Side-chain swaps in a nanobody against a Paraglaciecola transcriptional regulator

The site on this Paraglaciecola transcriptional regulator posed a mixed chemical problem. A helix near the end of the chain presented leucine, phenylalanine and alanine among polar and charged residues, beside strands bearing aromatic rings. A binder had to cover nonpolar surface without leaving buried polar groups unpaired. All structures and binding effects described here were computed, not measured.

Target sequence: MHLRTRKVIRKPEIKALTGLSNTSYFEQINKGLTVPFFSIGARAVAVYEDEITTVTTARAAGKSDDELREIVKALIKLREQSANDLFKHLAA

Starting nanobody (VHH): QVQLAESGGGLVQAGGSLRLSCAASGRTDDILAMGWFRQAPGKERDFVAGITVELSTTYYADSVKGRFTITRDNYKNTLYLQMDSLKPEDTAVYYCKGLLLNRVTGRLYTVWGQGTLVTVSS

Predicted complex (target, then binder):
């Protein structure tokens, strides 16, 4: 059983890590260049810290927008796989 | 240390509707997924529906798909089960279940509510 140890981060921390305003971050989501928010409670949204680090590292390495879009698609797919794993534990 | 409390069960005629609630209290930030199970007399406890907290991905048993809807209120930390087009076969004690992360050990564990009885009369 693999442990879920991933850190979630909120908008102020996302801004600190990316240097993007909330509006700019949303524009990047629309372009497929970063991960969308998910809900973590009442009116609270987050992303995984490791996802933001992955995207910012790729940008710093000079990856093209198309390469970033593929990375983001893979990150979103990993979220779905994690949800399925949680369901298997819930249903057992 | 999470407690789950179900409510909303009762007697309803076939074709009717009920909404079950499961209020979570305590360290609710540790909850990763929640679900509904049911147990008819003399039967094992069966999965009904589940939802993940972070992505709100939903899962349904084939027998309830299209009739039941699981939702979660992120603000109230409350899980709901909207049950429509109820059949006598849906008669059971309905249990809320939570899947949690133990922050000390890093392991997953589960918590159950006390159950709420749903009786569907023909």
């Amino acid at each position: 059983m693999h442990l879920r140890t991933r850190k979630v981060i909120r908008k102020p921390e996302i801004k600190a890590l990316t240097g993007l305003s909330n509006t700019s971050y949303f524009e990047q989501i629309n372009k497929g260049l970063t991960v969308p928010f998910f809900s973590i409670g009442a009116r609270a949204v987050a992303v995984y810290e490791d996802e933001i680090t992955t995207v910012t590292t790729a940008r710093a390495a000079g990856k093209s927008d198309d390469e970033l879009r593929e990375i983001v698609k893979a990150l979103i797919k990993l979220r779905e796989q994690s949800a399925n794993d949680l369901f298997k534990h819930l249903a057992a | 240390q999470v407690q789950l409390a179900e409510s909303g069960g009762g007697l309803v005629q076939a074709g009717g509707s009920l909404r079950l609630s499961c209020a979570a209290s305590g360290r609710t930030d540790d909850i990763l997924a929640m679900g509904w199970f049911r147990q008819a007399p003399g039967k094992e406890r069966d999965f009904v529906a589940g939802i993940t907290v972070e992505l709100s991905t939903t899962y349904y048993a084939d027998s309830v798909k299209g009739r039941f809807t699981i939702t979660r209120d992120n603000y109230k930390n409350t899980l709901y089960l909207q049950m429509d087009s109820l059949k006598p076969e849906d008669t059971a004690v309905y249990y809320c279940k939570g899947l949690l992360l133990n922050r000390v050990t890093g392991r997953l564990y589960t918590v159950w509510g006390q159950g709420t009885l749903v009786t569907v009369s023909s």

Residues were numbered sequentially along each chain, not by an antibody scheme. Every swap was in the nanobody, and each mutant was built on and compared with the template, the best design up to that point.

(1) K97Y/R107K altered two CDR3 residues. K97 had hydrogen-bonded to the backbone of target L90 and A92 and rested against L90, while R107 had no stable contact. Predicted affinity was lower, and the starting design remained the template. The mutant could not be placed reliably on the target. Tyrosine may have been a poor substitute for a flexible amine at the helix end.

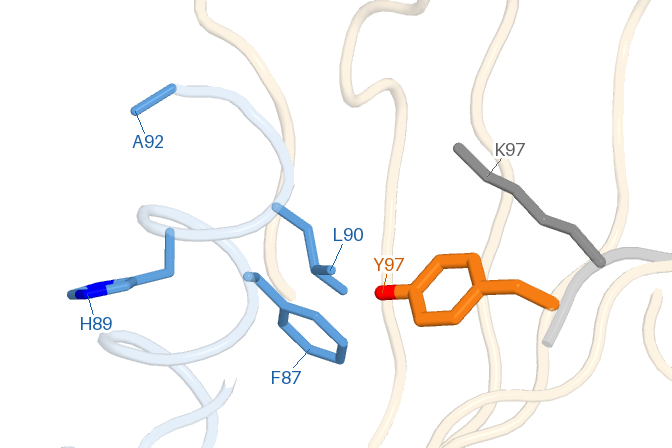
K97Y is shown near target F87, H89, L90 and A92, with the old side chain gray, the new one orange and target residues blue. In every panel, a dashed line is a polar contact in that particular model; some don't hold up in repeat predictions, and the text doesn't count them.

(2) L55D/K97V replaced the same lysine along with CDR2 residue L55, which lay against target F38 and R79. The pair was predicted to diminish binding and was dropped. No dependable binding geometry emerged. Valine had no side-chain donor for the target backbone, and aspartate put a charge where leucine had met an aromatic ring, so either could have been responsible.

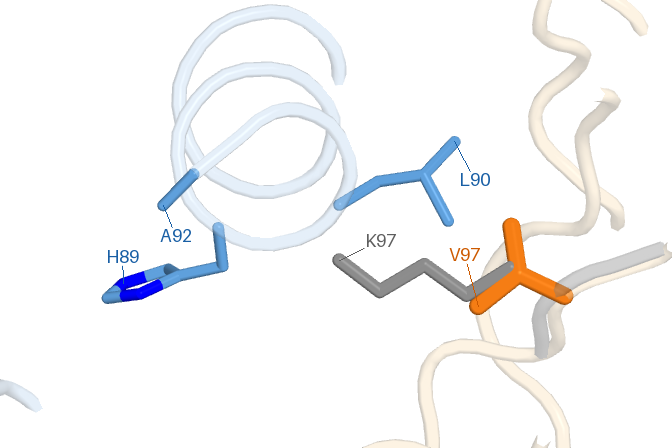
K97V is laid onto the earlier design's pose, near target H89, L90 and A92.

(3) I51W/L99N changed I51 in CDR2, which only grazed target L90, and L99 in CDR3, which nestled among target L86, H89 and L90. The mutant scored below the template. Its position on the target was uncertain. An amide probably suited this leucine-rich patch poorly, although the bulky tryptophan might also have disturbed the nanobody itself.

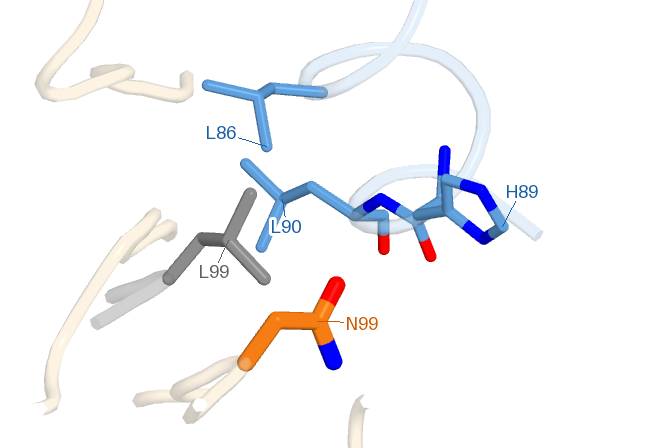
L99N is shown with target L86, H89 and L90.

(4) G50I/L101K involved two marginal contacts, CDR2 residue G50 with target L90 and CDR3 residue L101 with target R4. Predicted affinity was essentially unchanged, and the template was kept. I50 reached target F87, L90 and A91, K101 brushed target L3 and R4, and nanobody L108 gained contact with target L3. There was evidently room at position 50, but the added packing brought no net benefit in this pair.

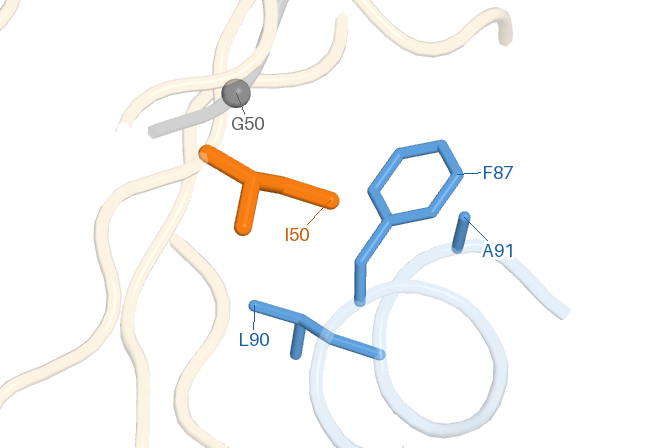
G50I is shown with target F87, L90 and A91.

(5) L55P/T110S replaced the leucine that met target F38 and R79, plus a CDR3 threonine with no lasting target contact. The swaps were expected to hurt and were not retained. The modelled complex was unreliable. Proline, which has little reach and constrains the backbone, may have distorted CDR2.

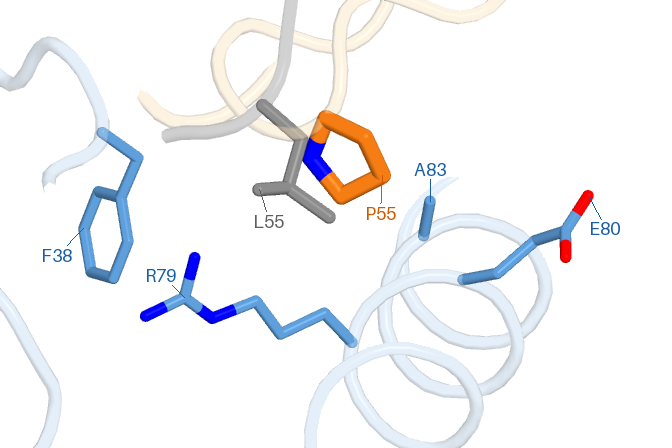
L55P is shown with target F38, R79, E80 and A83.

(6) L55Q/L101R again changed the leucine beside target F38 and R79, together with the one skimming target R4. The result was a predicted gain, and this mutant became the template. Q55 kept both contacts, added packing and a hydrogen bond with target Y48, and hydrogen-bonded to the backbone of target R79. R101 only brushed target L3 and T5. Glutamine plausibly helped by satisfying polar groups while still covering the ring, though it was not tested alone.

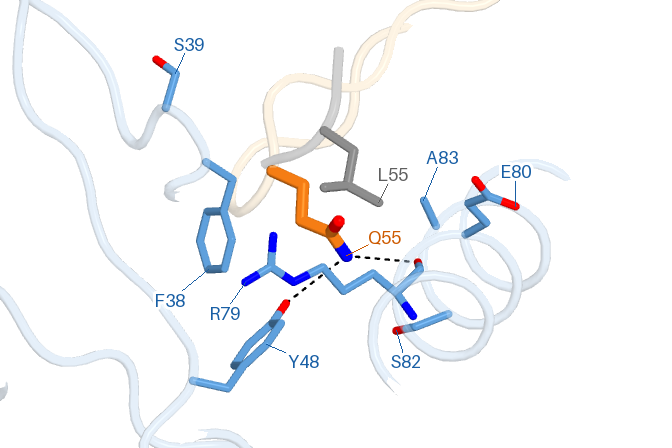
L55Q is shown with target F38, S39, Y48, R79, E80, S82 and A83.

(7) G50R/T57S changed two CDR2 residues, the glycine at the edge of target L90 and a threonine resting on target A83. Predicted affinity was much lower, and the pair was discarded. R50 lay against target F87 and L90, and S57 scarcely reached A83. Nanobody L99 gained contact with target L90, but nanobody Y59 lost its hydrogen bonds to target A83 and N84. Since isoleucine had been accommodated at position 50, arginine's charge or length may have disrupted this nonpolar area.

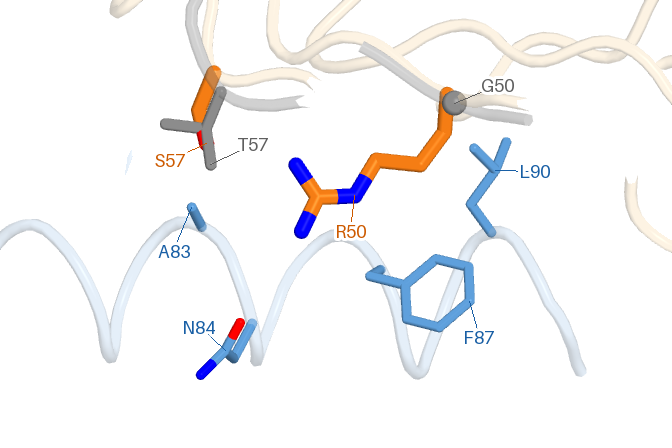
G50R and T57S are shown with target A83, N84, F87 and L90.

(8) Q55F/L99F introduced two aromatic rings. Q55 had contacted target F38, Y48 and R79, hydrogen-bonding to the last two, and L99 in this template touched target L86 and H89. A large predicted loss ruled the mutant out. No credible pose was found. Phenylalanine could not make glutamine's side-chain hydrogen bonds, and either ring might have been too bulky.

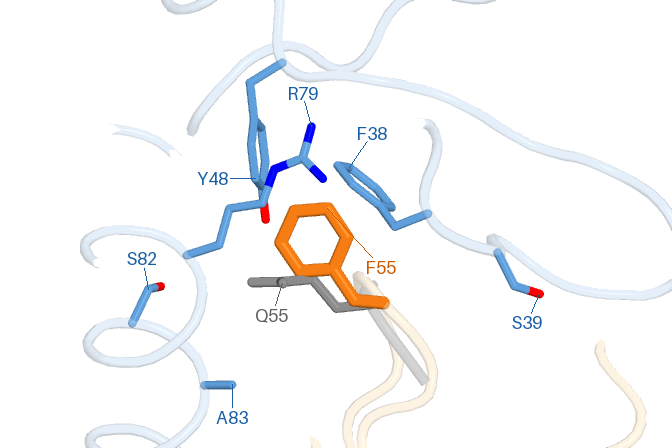
Q55F is laid onto the earlier design's pose, near target F38, S39, Y48, R79, S82 and A83.

(9) E54D/R101L shortened a CDR2 glutamate that touched target V8 and Y48 and hydrogen-bonded to Y48. It also restored leucine in place of the arginine grazing target L3 and T5. The mutant scored below the template and was set aside. D54 kept the packing but lacked the hydrogen bond, and L101 settled against target R4. Either the missing bond or the loss of arginine could have mattered.

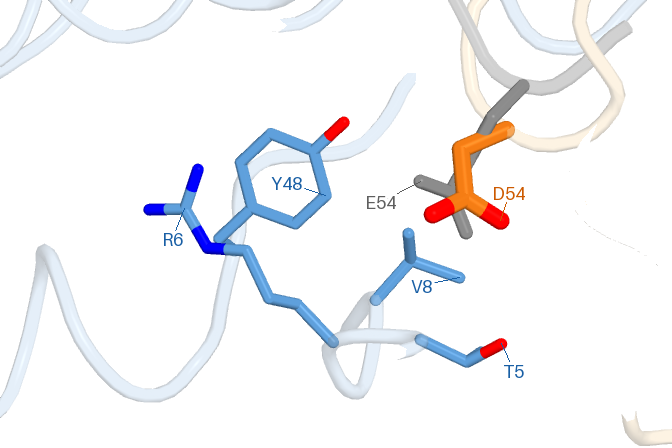
E54D is shown with target T5, R6, V8 and Y48.

(10) M34Q/S56G changed M34 in CDR1 and S56 in CDR2, which lightly touched target L90 and S39, respectively. The pair was predicted to diminish binding sharply and was not kept. Q34 still grazed L90, while G56 had no stable contact. Nanobody Q55 gained target A83 but lost its packing on target F38 and Y48, and nanobody E54 also lost packing on Y48. Glycine may have loosened the loop that positioned both residues.

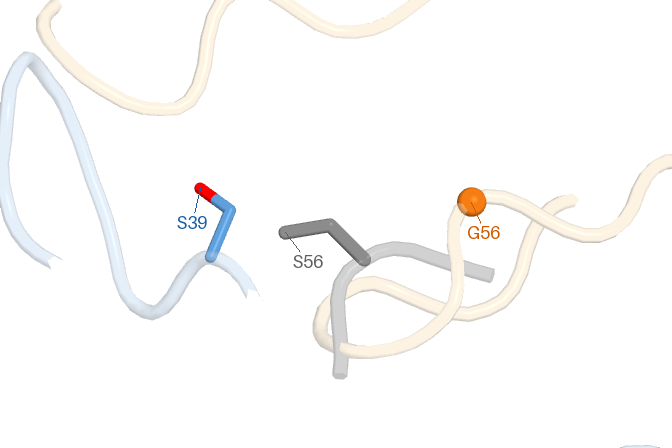
S56G is shown with target S39.

(11) E54M/L99K replaced the glutamate at target V8 and Y48 and the leucine at target L86 and H89. Predicted affinity was far lower, leaving the template unchanged. The mutant had no well-defined placement. Methionine was unlikely to preserve the hydrogen bond to Y48, and lysine brought a charge to a largely nonpolar patch.

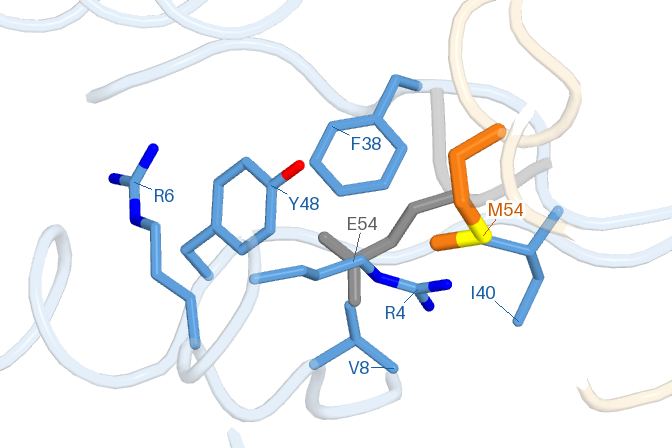
E54M is shown with target R4, R6, V8, F38, I40 and Y48.

(12) Q55W/L99F substituted tryptophan for the glutamine among target F38, Y48 and R79, and phenylalanine for the leucine on target L86 and H89. It scored far below the template and was dropped. Its pose was too uncertain to interpret. Crowding was a plausible cause, but because mutant 8 also carried L99F, rings at position 55 could not be blamed separately.

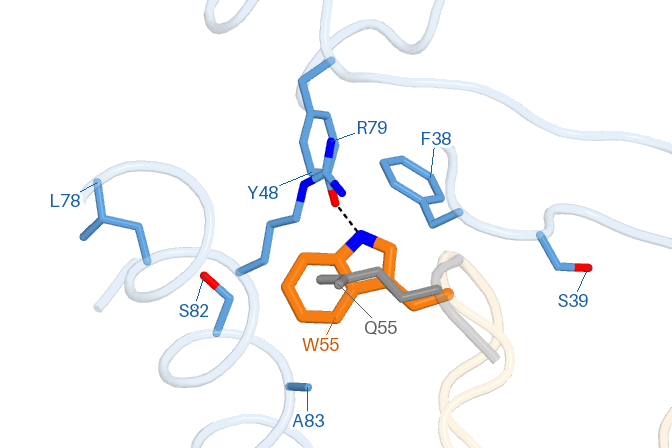
Q55W is shown with target F38, S39, Y48, L78, R79, S82 and A83.

(13) L99N/R107E changed the leucine against target L86 and H89 and reversed the charge of R107, which here just reached target M1. The swaps were expected to hurt severely and were abandoned. No trustworthy complex was obtained. Asparagine at position 99 had now accompanied a loss with two different partners, suggesting a need for nonpolar contact there.

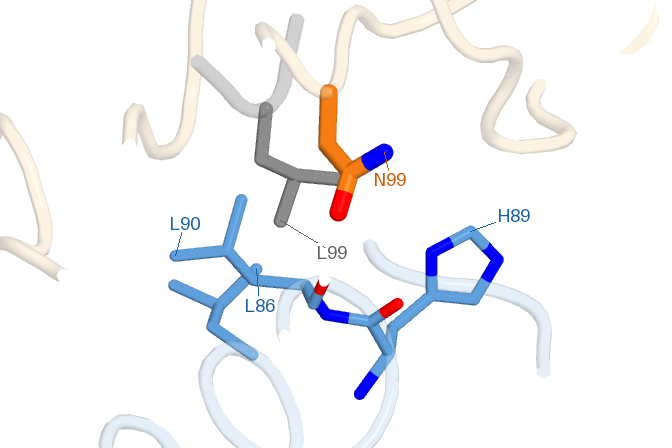
L99N is shown with target L86, H89 and L90.

(14) Y59D/L99A shrank two side chains. Y59 in CDR2 had lain against target F87 and hydrogen-bonded to the backbone of target A83 and N84 and to the N84 side chain, while L99 covered target L86 and H89. The outcome was a predicted loss, so the template stood. D59 still touched F87 but made none of those bonds, and A99 met target L90 instead. Nanobody T52 and T57 gained contact with target F87 as framework residue F47 lost it. The shorter side chains probably could not reach their former partners.

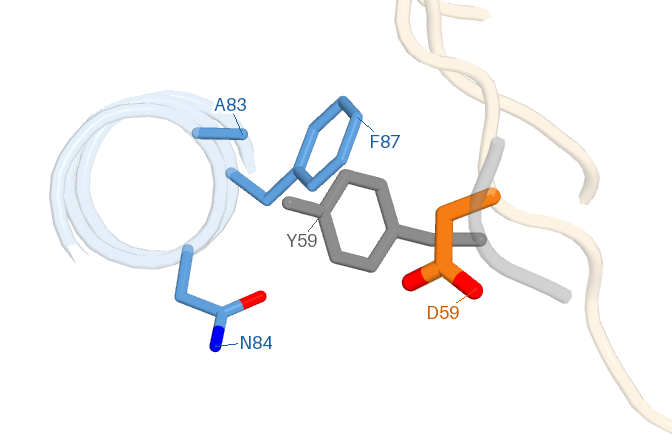
Y59D is shown with target A83, N84 and F87.

(15) A33W/Q55V enlarged a CDR1 alanine that skimmed target L90 and removed the glutamine hydrogen-bonded to target Y48 and R79. Predicted affinity fell steeply, and neither swap was carried forward. The binding arrangement could not be resolved. Tryptophan may have crowded the target helix, while valine lacked both the reach and the amide of glutamine.

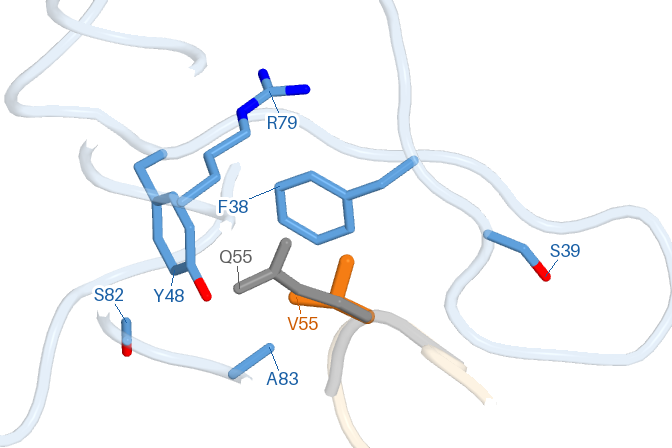
Q55V is laid onto the earlier design's pose, near target F38, S39, Y48, R79, S82 and A83.

(16) L32P/K97H replaced a CDR1 leucine touching target L3 and L86, and the lysine bonded to the backbone of target L90 and A92. The mutant scored well below the template, which was retained. It gave no convincing pose. Proline might have bent CDR1, and histidine, like tyrosine and valine, presumably could not reproduce lysine's long, charged arm.

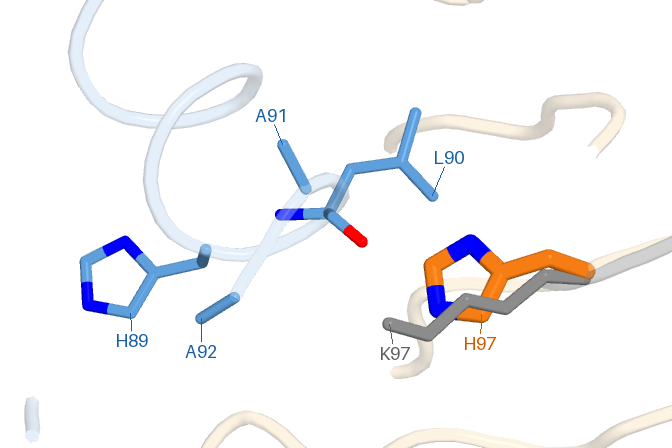
K97H is laid onto the earlier design's pose, near target H89, L90, A91 and A92.

(17) M34Q/T57R changed the methionine grazing target L90 and the threonine on target A83. The pair was predicted to boost binding and became the template. R57 kept A83 and extended to target E80, while Q34 remained peripheral. Nanobody Q55 gained a hydrogen bond to target S82, although it and E54 lost packing on target Y48. Arginine's reach and positive charge plausibly suited the acidic E80, but no salt bridge was modelled. The result also cast more suspicion on S56G in mutant 10, which shared M34Q.

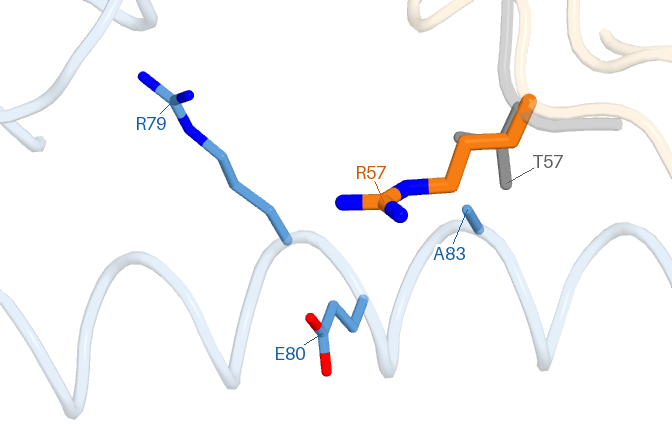
T57R is shown with target R79, E80 and A83.

(18) E54D/R107K made two charge-preserving swaps. In the new template, E54 hydrogen-bonded to target Y48 and R107 lay against target H2. Predicted affinity was higher, and both swaps were adopted. D54 kept the hydrogen bond and also packed against Y48, whereas K107 had no stable contact. Nanobody Q55 gained a backbone-to-backbone hydrogen bond with target S39 but lost its bond to target S82, and nanobody T105 lost its backbone bond to H2. The shorter acid may have let CDR2 sit closer to the strand. Given mutant 9, any benefit of aspartate probably depended on the surrounding sequence.

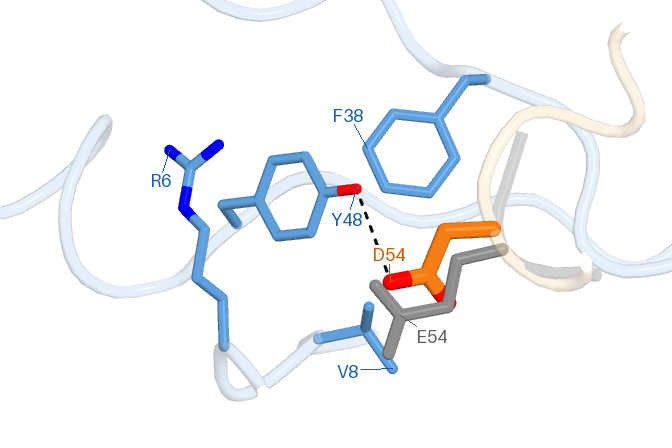
E54D is shown with target R6, V8, F38 and Y48.

(19) G35A/T52V changed a CDR1 glycine that just reached target L90 and a CDR2 threonine lying on target A83. The swaps were expected to hurt and were not kept. Nanobody A35 and A33 both packed against target L90, and V52 touched target A83 and L86. These added contacts did not explain the loss.

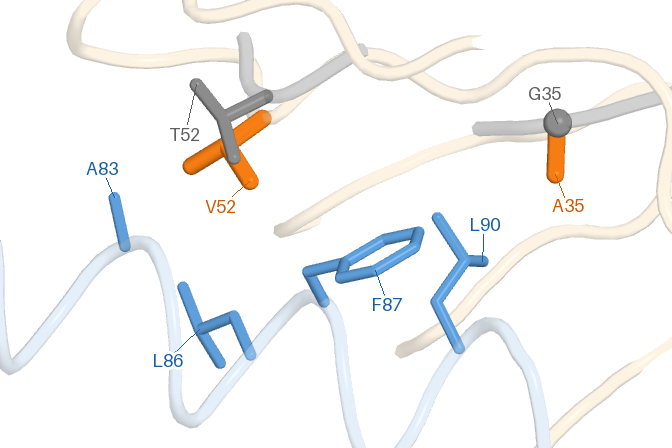
T52V and G35A are shown with target A83, L86, F87 and L90.

Mutant 18 was the best design overall. It carried M34Q/E54D/L55Q/T57R/L101R/R107K, had a confidently modelled interface, and its predicted affinity was far higher than that of the starting design.

Final nanobody: QVQLAESGGGLVQAGGSLRLSCAASGRTDDILAQGWFRQAPGKERDFVAGITVDQSRTYYADSVKGRFTITRDNYKNTLYLQMDSLKPEDTAVYYCKGLLRNRVTGKLYTVWGQGTLVTVSS

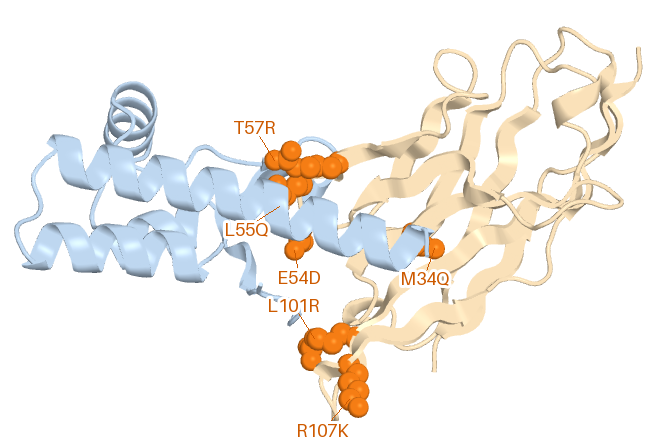
The final complex is shown with the target pale blue, the nanobody pale orange and side chains that differ from the start as orange spheres.

Because swaps were made in pairs, individual preferences remained inferences. Along the target helix, the predictions favored moderately sized aliphatic residues, with nanobody L32 on target L86, L99 on target L86, H89 and L90, and L108 on target L3 and H89. Framework aromatics F37 and F47 covered target A91, with F47 also meeting target F87. Two polar residues appeared to anchor this surface: nanobody Y59, which combined ring packing with hydrogen bonds to target A83 and N84, and K97, which bonded to the backbone of target L90 and A92.

Where helix met strands, the predictions favored CDR2 residues that could both pack and hydrogen-bond: an acid at position 54 for target Y48, and glutamine at 55 for target F38, S39, Y48 and R79. The best design also had nanobody T52 on target A83, R57 reaching target E80, R101 hydrogen-bonded to target T5, and framework N74 bonded to the backbone of target I40.

The predictions disfavored pairs that replaced nanobody K97, L99, Y59 or Q55, or that introduced arginine at 50, glycine at 56, proline at 32 or 55, or tryptophan at 33 or 51. Extra nonpolar contact around target L90 was not enough to raise predicted affinity.